# Tuning an antibody Fv against an Lrp/AsnC family regulator

The surface this antibody covers lies on an Lrp/AsnC family transcriptional regulator from Candidatus Parvarchaeota. It takes in a helix bearing both lysine and glutamate, a partly hydrophobic face of neighbouring strands, and a loop carrying an aspartate.

Target sequence: MAKIKTVDIEILRQLKDNLDITAVAKKLGLRGSTMYYHFKKLKEKGFIKGYRTSFKAEQIDGEYMFILLSLTSLNKKNSEELLTLLKGYSDIVLDVFSISGGWDYLISVAGQKEKITDFITNGLHALKNVKRTYSILVIRENEL

Starting Fv, VH and VL: VH: QVQLQQSRAELARPGASVKMSCKASGYTSTNFAIQWVKQRPGQALEWIGYIFVGSDYSKNNQKFKDKATLTADKSSSTAYMQLSSLTSDDSAVYYCARRPSLKVYWGQGTTLTVSS VL: DIVLTQSPAILSVTPGDSVSLSCRASQSVEIFLHWYQQRSHESPRLLITYAYIPASGIPSRFSGNGSGTDFTLNINSVETEDFGMYFCQQGLDIPYTFGGGTKLEIK

The predicted pose of the binder on its target:
């Protein structure tokens, strides 16, 4: 398992709020070539999987929701069926996390309410292996 | 300011068809859902269906599948509903509505009167 | 189709009274329950969305609670402009059905 160095942690922290690699390099006291080398290495090692835009939930034209999901049984077949379904709703599905504590997955979605509820009722609940869902509306994203 | 402007009241004979419109203004989005609702005098609201103006994707209440046809024109941000084979039961006020996040914008309603 | 049953059908009250309006769904709609006000000859107006969240610009005397199948709209200290019809609507599964309404009228 690859380990992240201290400078790499600082790079990841700064990139959380600022995608300008040149500005981040300047802020950290790194030459641009050094910053690019570290950024490329983090990407090659799989520590940077991609980017996400952050948005204000209260100002979008649509909904931002988290959906808790439990399966009737957790196995490779049931998980693969779920992931295949999620790919078919890639226009609204942002994230899927495996979780503990009485639920199996946490799915984040953003889009028009009609698309989200279609995903719940005609997507998730159309699968035989979906036991229950619970929807959580994001009212506001609070910044720290 | 977001607004939904519906077409004028219609008077029609039994067996005819009418097409009413709902024009959206004040939006920045190019793909959004317009919902259609029927209300007969003194009665509850009935959901007819929705259409996404940007993609023409739609879903209808099965009760209205042979009565109402939903279409849209992306370039004018206008949704349309055609009611066919009119009867006196179709006499009602028809509303369009747009539901962004924690808000709902309603059109003013289009009154349809079907009489012989 | 999900049936929404509103009760009572008619509420007669004096301005200043506090009231509760009920909406019961035939099956769980989770949080996808919305409350509307409709005055005579007007378009509906959203009051409460997702069971308990006030719509923009709605006075604080309006509140909602509930989840699943049983929902309540509360009006604390009714004002004269509050008289009219109140409808609930479920938004989870098509058709997005409405309740039959509660008429709030002056005693």
């Amino acid at each position: 398992m690859a380990k992240i160095k201290t400078v790499d942690i600082e790079i990841l922290r700064q990139l959380k709020d600022n995608l300008d690699i040149t500005a981040v390099a300047k802020k950290l006291g790194l030459r641009g070539s050094t910053m690019y080398y570290h950024f490329k290495k983090l990407k090659e090692k799989g520590f940077i999987k991609g980017y996400r835009t952050s948005f204000k939930a209260e100002q979008i034209d649509g909904e931002y929701m988290f959906i808790l999901l439990s399966l009737t049984s957790l196995n490779k077949k049931n998980s693969e069926e779920l992931l295949t379904l999620l790919k078919g709703y890639s226009d609204i599905v942002l994230d899927v996390f495996s979780i503990s504590g009485g639920w199996d997955y946490l799915i984040s979605v953003a889009g028009q309410k009609e698309k989200i509820t279609d995903f719940i009722t005609n997507g998730l609940h159309a699968l035989k292996n979906v036991k229950r869902t619970y929807s959580i509306l994001v009212i506001r994203e609070n910044e720290l | 300011q977001v607004q939904l402007q519906q077409s004028r009241a219609e008077l029609a004979r039994p067996g005819a068809s009418v097409k009413m419109s709902c024009k959206a203004s004040g939006y920045t989005s190019t793909n959004f859902a317009i919902q259609w609702v029927k209300q007969r005098p003194g009665q509850a609201l009935e959901w007819i269906g929705y259409i996404f103006v940007g993609s023409d994707y739609s879903k209808n209440n099965q009760k209205f599948k042979d009565k109402a046809t939903l279409t849209a024109d992306k370039s004018s941000s206008t949704a349309y509903m055609q009611l066919s084979s009119l009867t006196s039961d179709d006499s009602a006020v028809y509303y369009c509505a747009r539901r962004p996040s924690l808000k709902v914008y309603w059109g003013q309603g289009t009154t349809l009167t079907v009489s012989s | 189709d999900i049936v929404l049953t509103q009760s009572p059908a008619i509420l007669s009250v004096t301005p200043g009274d506090s009231v509760s309006l009920s909406c019961r769904a035939s099956q769980s709609v989770e949080i996808f329950l919305h409350w509307y006000q409709q005055r005579s000859h007007e378009s509906p107006r959203l009051l409460i969305t997702y069971a308990y969240i006030p719509a923009s610009g709605i006075p604080s005397r309006f509140s909602g609670n509930g989840s699943g199948t049983d929902f309540t709209l509360n009006i604390n200290s009714v004002e004269t402009e509050d008289f009219g019809m109140y409808f609930c609507q479920q938004g989870l599964d098509i058709p997005y059905t409405f309740g039959g309404g509660t008429k709030l009228e002056i005693k």

Binder residues are marked VH or VL, and unmarked residues belong to the target. Numbering runs sequentially along each chain and follows no antibody scheme. At the start, VH meets D61, G62, Q112 and the helix residues E114 and K115. VL spans the helix at K113, T117, I120 and T121 and the strands around E63, M65 and S135.

All structures and outcomes here are computed rather than measured, with binding changes reflecting how a structure prediction model rates each variant's interface.

## 1. VL E30M

The entry for VL E30M is a large predicted regression from the parent, here the starting design. In CDR-L1, the glutamate hydrogen-bonds to T133 and S135, including the backbone of S135. Methionine has similar reach but no carboxylate, and the variant cannot be placed reliably on the target. Losing this polar attachment to the strand is the likely cause. The swap is dropped.

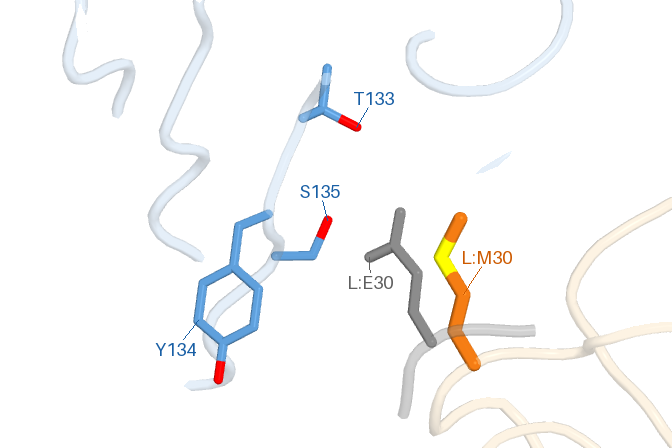
VL E30M beside T133, Y134 and S135, with the old side chain in gray, the new one in orange and target residues in blue. Dashes in these pictures mark polar contacts in a single prediction; the description keeps to bonds found in a majority of the models.

## 2. VH Y50N

For the binder in complex with the target, VH Y50N is predicted to reduce affinity sharply. The CDR-H2 tyrosine rests against E114 on the helix. With asparagine, the model finds no dependable binding arrangement. The shorter amide probably cannot replace the broad ring that helps enclose this glutamate, and the parent keeps its tyrosine.

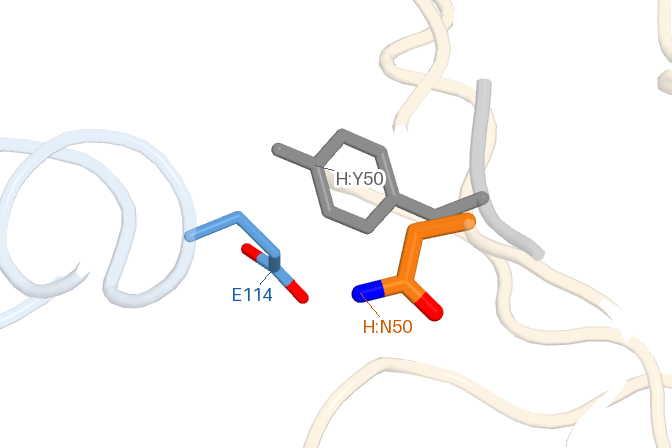
VH Y50N near E114, with the variant overlaid on the parent's pose.

## 3. VH R98W

The modelled interaction made by VH R98W keeps roughly the parent's strength. The CDR-H3 arginine forms a salt bridge with D61, which tryptophan only grazes. Contacts from VH A33 to E114 and VH F52 to K115 also go, as does the hydrogen bond from VH S101 to the G62 backbone. Meanwhile, the VH R99 backbone gains a hydrogen bond to K113, which may compensate. The salt bridge appears dispensable in this setting, but the swap offers no gain and is not kept.

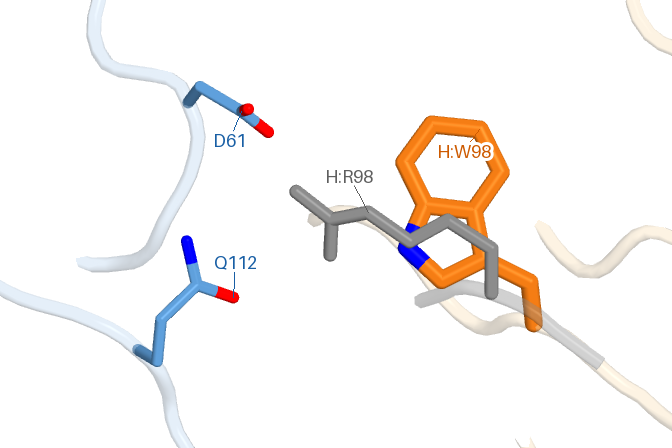
VH R98W with D61 and Q112.

## 4. VH S29H

Computed for VH S29H: much weaker binding to the target. This CDR-H1 serine makes only glancing contact with D61, yet histidine leaves the complex without a trustworthy pose. The ring may be too bulky for the site or may disturb the loop, though so faint a contact does not explain the size of the loss. Serine stays.

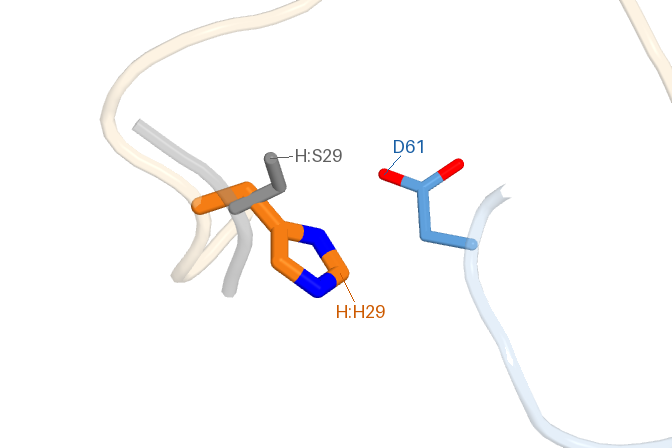
VH S29H near D61, with the variant overlaid on the parent's pose.

## 5. VL I31F

VL I31F registers essentially no predicted change from the parent. The CDR-L1 isoleucine brushes S135 and L137, whereas phenylalanine lies against M65, S135, I136 and L137. VL Y50 also gains contact with K113, but VL E30 loses its hydrogen bond to T133. Extra hydrophobic packing may simply be offset by the lost polar contact. The parent is unchanged.

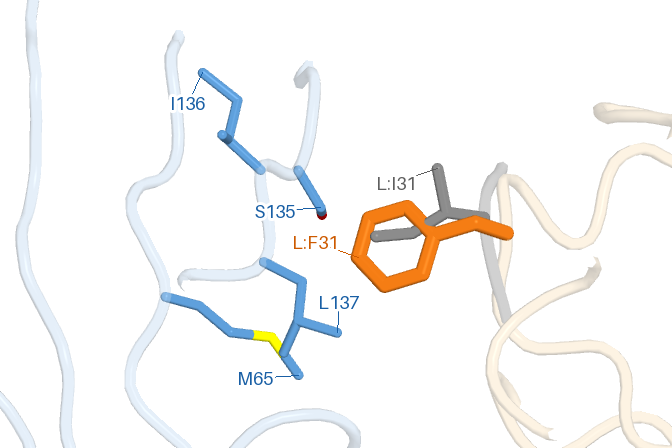
VL I31F with M65, S135, I136 and L137.

## 6. VH Y57D

In the modelled complex, VH Y57D is an affinity-enhancing swap. The CDR-H2 tyrosine skims D118, while the aspartate sits at the edge of contact with K115. Neither is closely engaged, so the benefit plausibly comes from placing negative charge near the lysine, an attraction that needs no tight packing. Removing the bulky ring could also contribute. This variant becomes the parent.

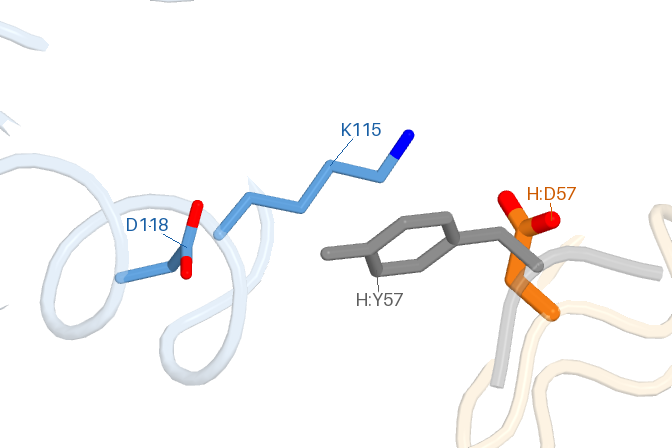
VH Y57D with K115 and D118.

## 7. VH A33S

The interaction made by VH A33S is predicted to lose strength against the new parent. In CDR-H1, alanine sits against E114, and serine instead hydrogen-bonds to it. VH R99 also gains a hydrogen bond to Q112. However, VH Q35 loses its own bond to E114, VH F52 comes away from K115, and VL Y50 from M65. The added hydroxyl seems to compete with an existing partner for the glutamate and unsettle the fit. Alanine is retained.

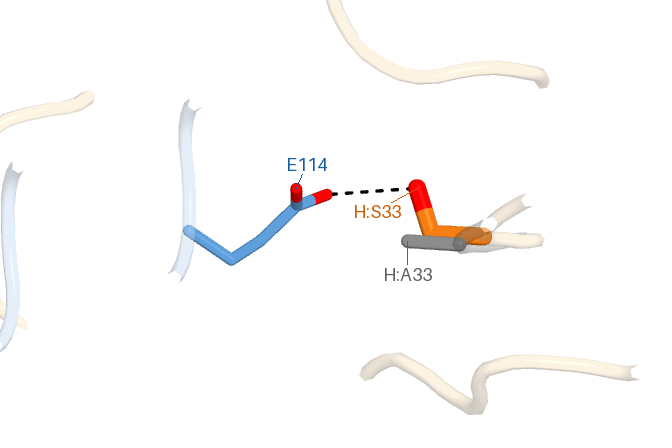
VH A33S beside E114.

## 8. VL Y50E

Computed for VL Y50E: far weaker binding than the parent's. The CDR-L2 tyrosine hydrogen-bonds to E63 and spreads its ring across E63, M65 and L137. The glutamate variant yields no reliable placement. Loss of the ring and its hydroxyl is the likely problem, with repulsion from E63 a possible extra cost. The swap is discarded.

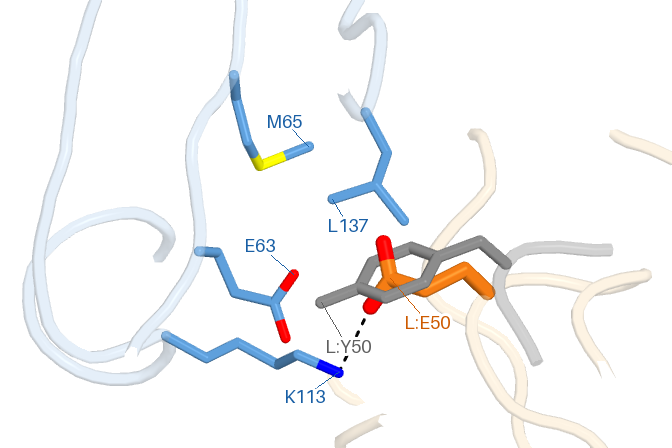
VL Y50E with E63, M65, K113 and L137.

## 9. VH F32H

The entry for VH F32H shows predicted binding about level with the parent. The CDR-H1 phenylalanine lightly touches Q112, and histidine is just as loosely associated with D61. Neither ring appears to contribute much at this fringe of the interface. Phenylalanine remains.

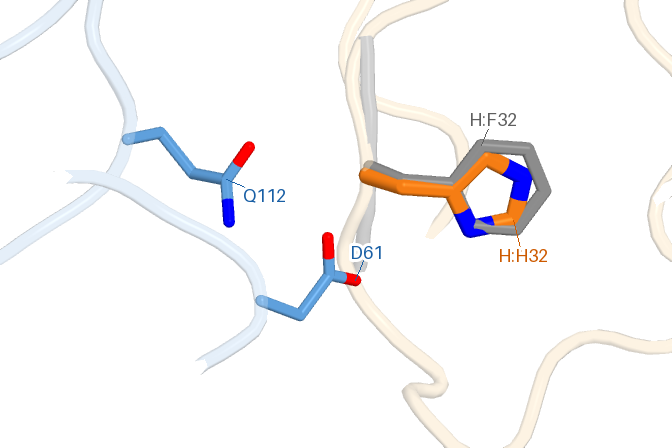
VH F32H with D61 and Q112.

## 10. VL L92H

For the bound Fv, VL L92H brings a large reduction in computed affinity. The CDR-L3 leucine nestles against T117, I120 and T121 along one face of the helix. With histidine, the binding pose is uncertain. A flat, polar ring presumably fits these methyl-bearing side chains less well than a branched aliphatic group does. The parent keeps leucine.

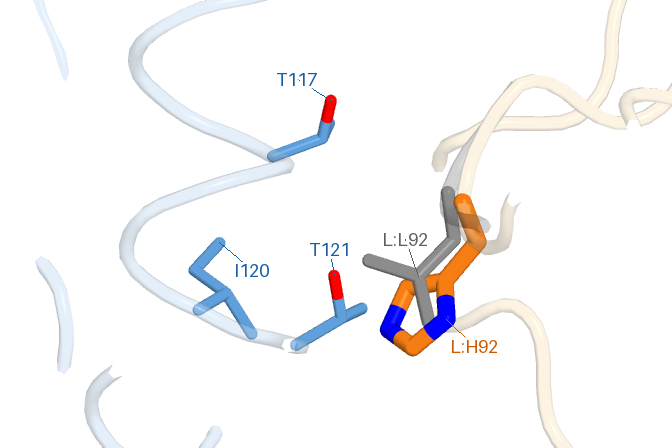
VL L92H with T117, I120 and T121.

## 11. VL Y50A

The predicted interaction made by VL Y50A falls far below the parent's strength. Alanine removes both the hydroxyl that bonds to E63 and the ring that covers M65 and L137, and no convincing pose emerges. Since a neutral replacement also fares badly, charge repulsion is not needed to explain the earlier glutamate result. Both variants point to the value of the tyrosine itself, which stays.

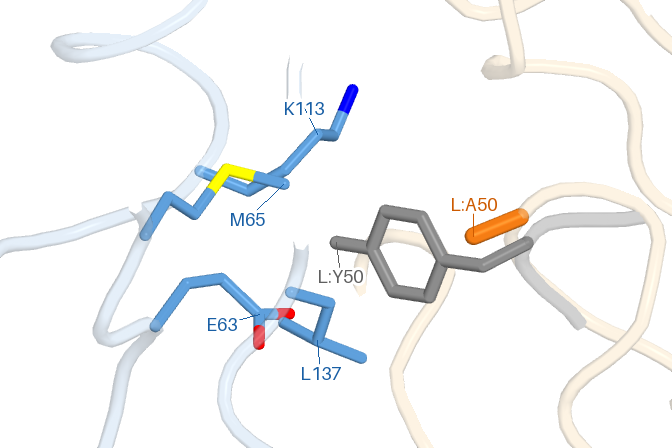
VL Y50A with E63, M65, K113 and L137, overlaid on the parent's pose.

## 12. VL G91D

Computed for VL G91D: tighter binding to the target. The CDR-L3 glycine holds K113 through a backbone hydrogen bond alone. Aspartate preserves that bond, packs against the lysine and adds a salt bridge to it. VL Y96 also redirects its hydrogen bond from T117 to K113. The gain probably comes from surrounding this positive charge with complementary partners. The variant becomes the parent, carrying VH Y57D/VL G91D.

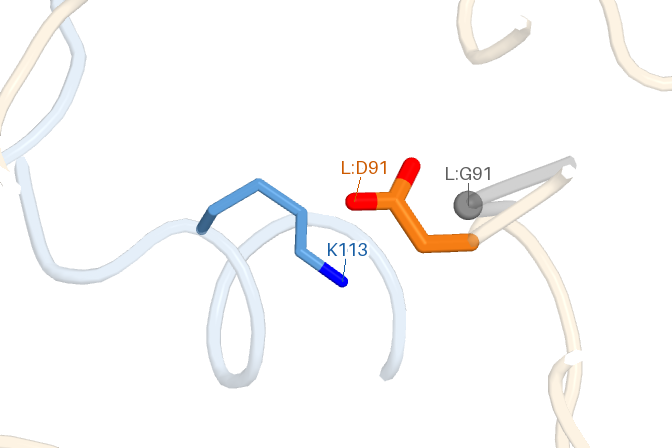
VL G91D beside K113.

## 13. VH R99Y

VH R99Y registers a predicted regression from this parent. The CDR-H3 arginine lies alongside K113, while tyrosine only skirts K113 and E114. VL F32 loses its packing against K113, VL D91 its backbone hydrogen bond to that lysine, and VH S101 its bond to the G62 backbone. Despite sharing the lysine's charge, the flexible arginine seems to support the surrounding contacts better than a rigid ring does. The swap is dropped.

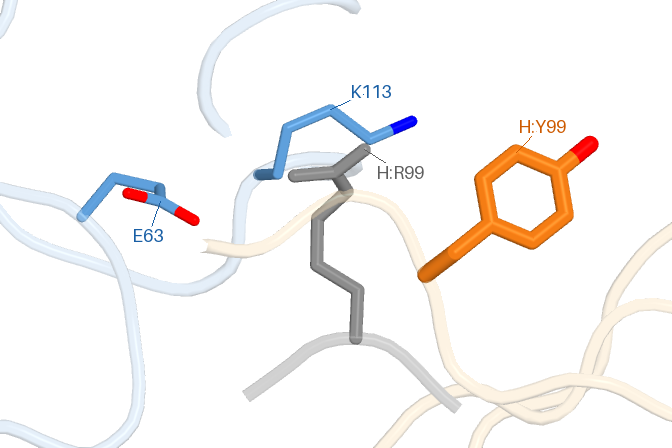
VH R99Y with E63 and K113.

## 14. VL P54L

In the modelled complex, VL P54L is approximately affinity-neutral. Neither proline nor leucine at this CDR-L2 position makes lasting contact with the target, which is consistent with the lack of effect. The parent stands.

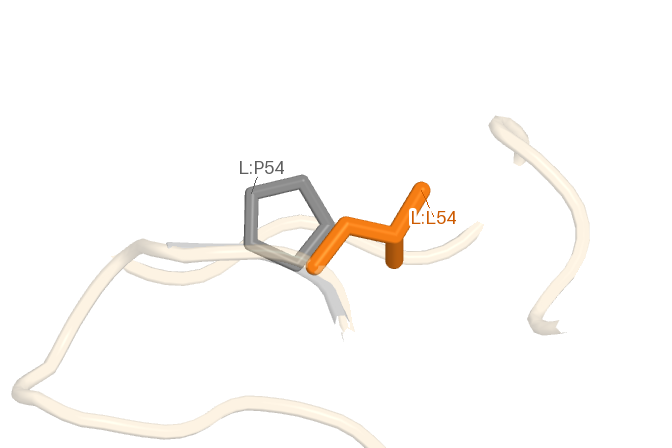
VL P54L, with no target residue close enough to be drawn.

## The resulting design

The best design overall is VH Y57D/VL G91D: VH: QVQLQQSRAELARPGASVKMSCKASGYTSTNFAIQWVKQRPGQALEWIGYIFVGSDDSKNNQKFKDKATLTADKSSSTAYMQLSSLTSDDSAVYYCARRPSLKVYWGQGTTLTVSS VL: DIVLTQSPAILSVTPGDSVSLSCRASQSVEIFLHWYQQRSHESPRLLITYAYIPASGIPSRFSGNGSGTDFTLNINSVETEDFGMYFCQQDLDIPYTFGGGTKLEIK

It is predicted to bind far better than the start, with moderate confidence in the modelled interface. In this structure VH D57 forms a salt bridge with K115, supporting the electrostatic reading of that swap, and VL D91 pairs with K113. VH S29 also packs against D61 and hydrogen-bonds to it through its own backbone, a closeness that may help explain the histidine result.

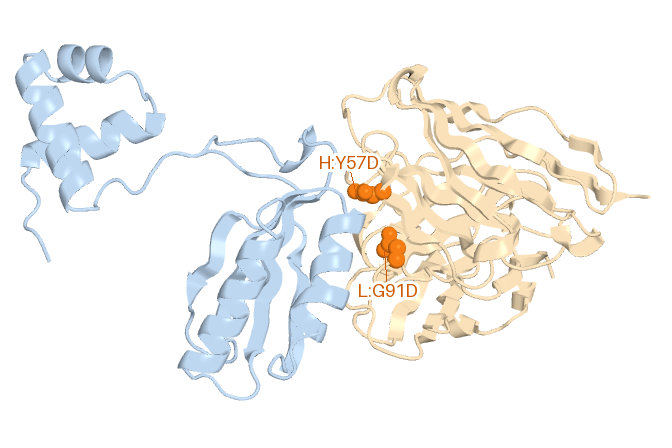
The whole final complex, with the target in pale blue, the binder in pale orange and the side chains changed by VH Y57D/VL G91D as orange spheres.

## What this target wants from a binder

The predictions favor acidic side chains facing the helix lysines: aspartate at VL 91 for K113 and at VH 57 for K115. Around them, they favor a flexible arginine at VH 99, an aliphatic leucine at VL 92 against T117, I120 and T121, and an E114 site lined by aromatic VH Y50, small VH A33 and hydrogen-bonding VH Q35.

On the strands, they favor glutamate at VL 30 for T133 and S135, and tyrosine at VL 50 for E63, M65 and L137. VL F32 bridges helix and strands in the model, though no variant tests it.

The predictions argue against shrinking VH Y50 or VL Y50, removing the VL E30 carboxylate, or placing histidine at VH 29 or VL 92. Added contacts alone do not ensure a predicted gain, as VL I31F and VH A33S show. The swaps expected to help complement a target charge while leaving the surrounding fit largely intact.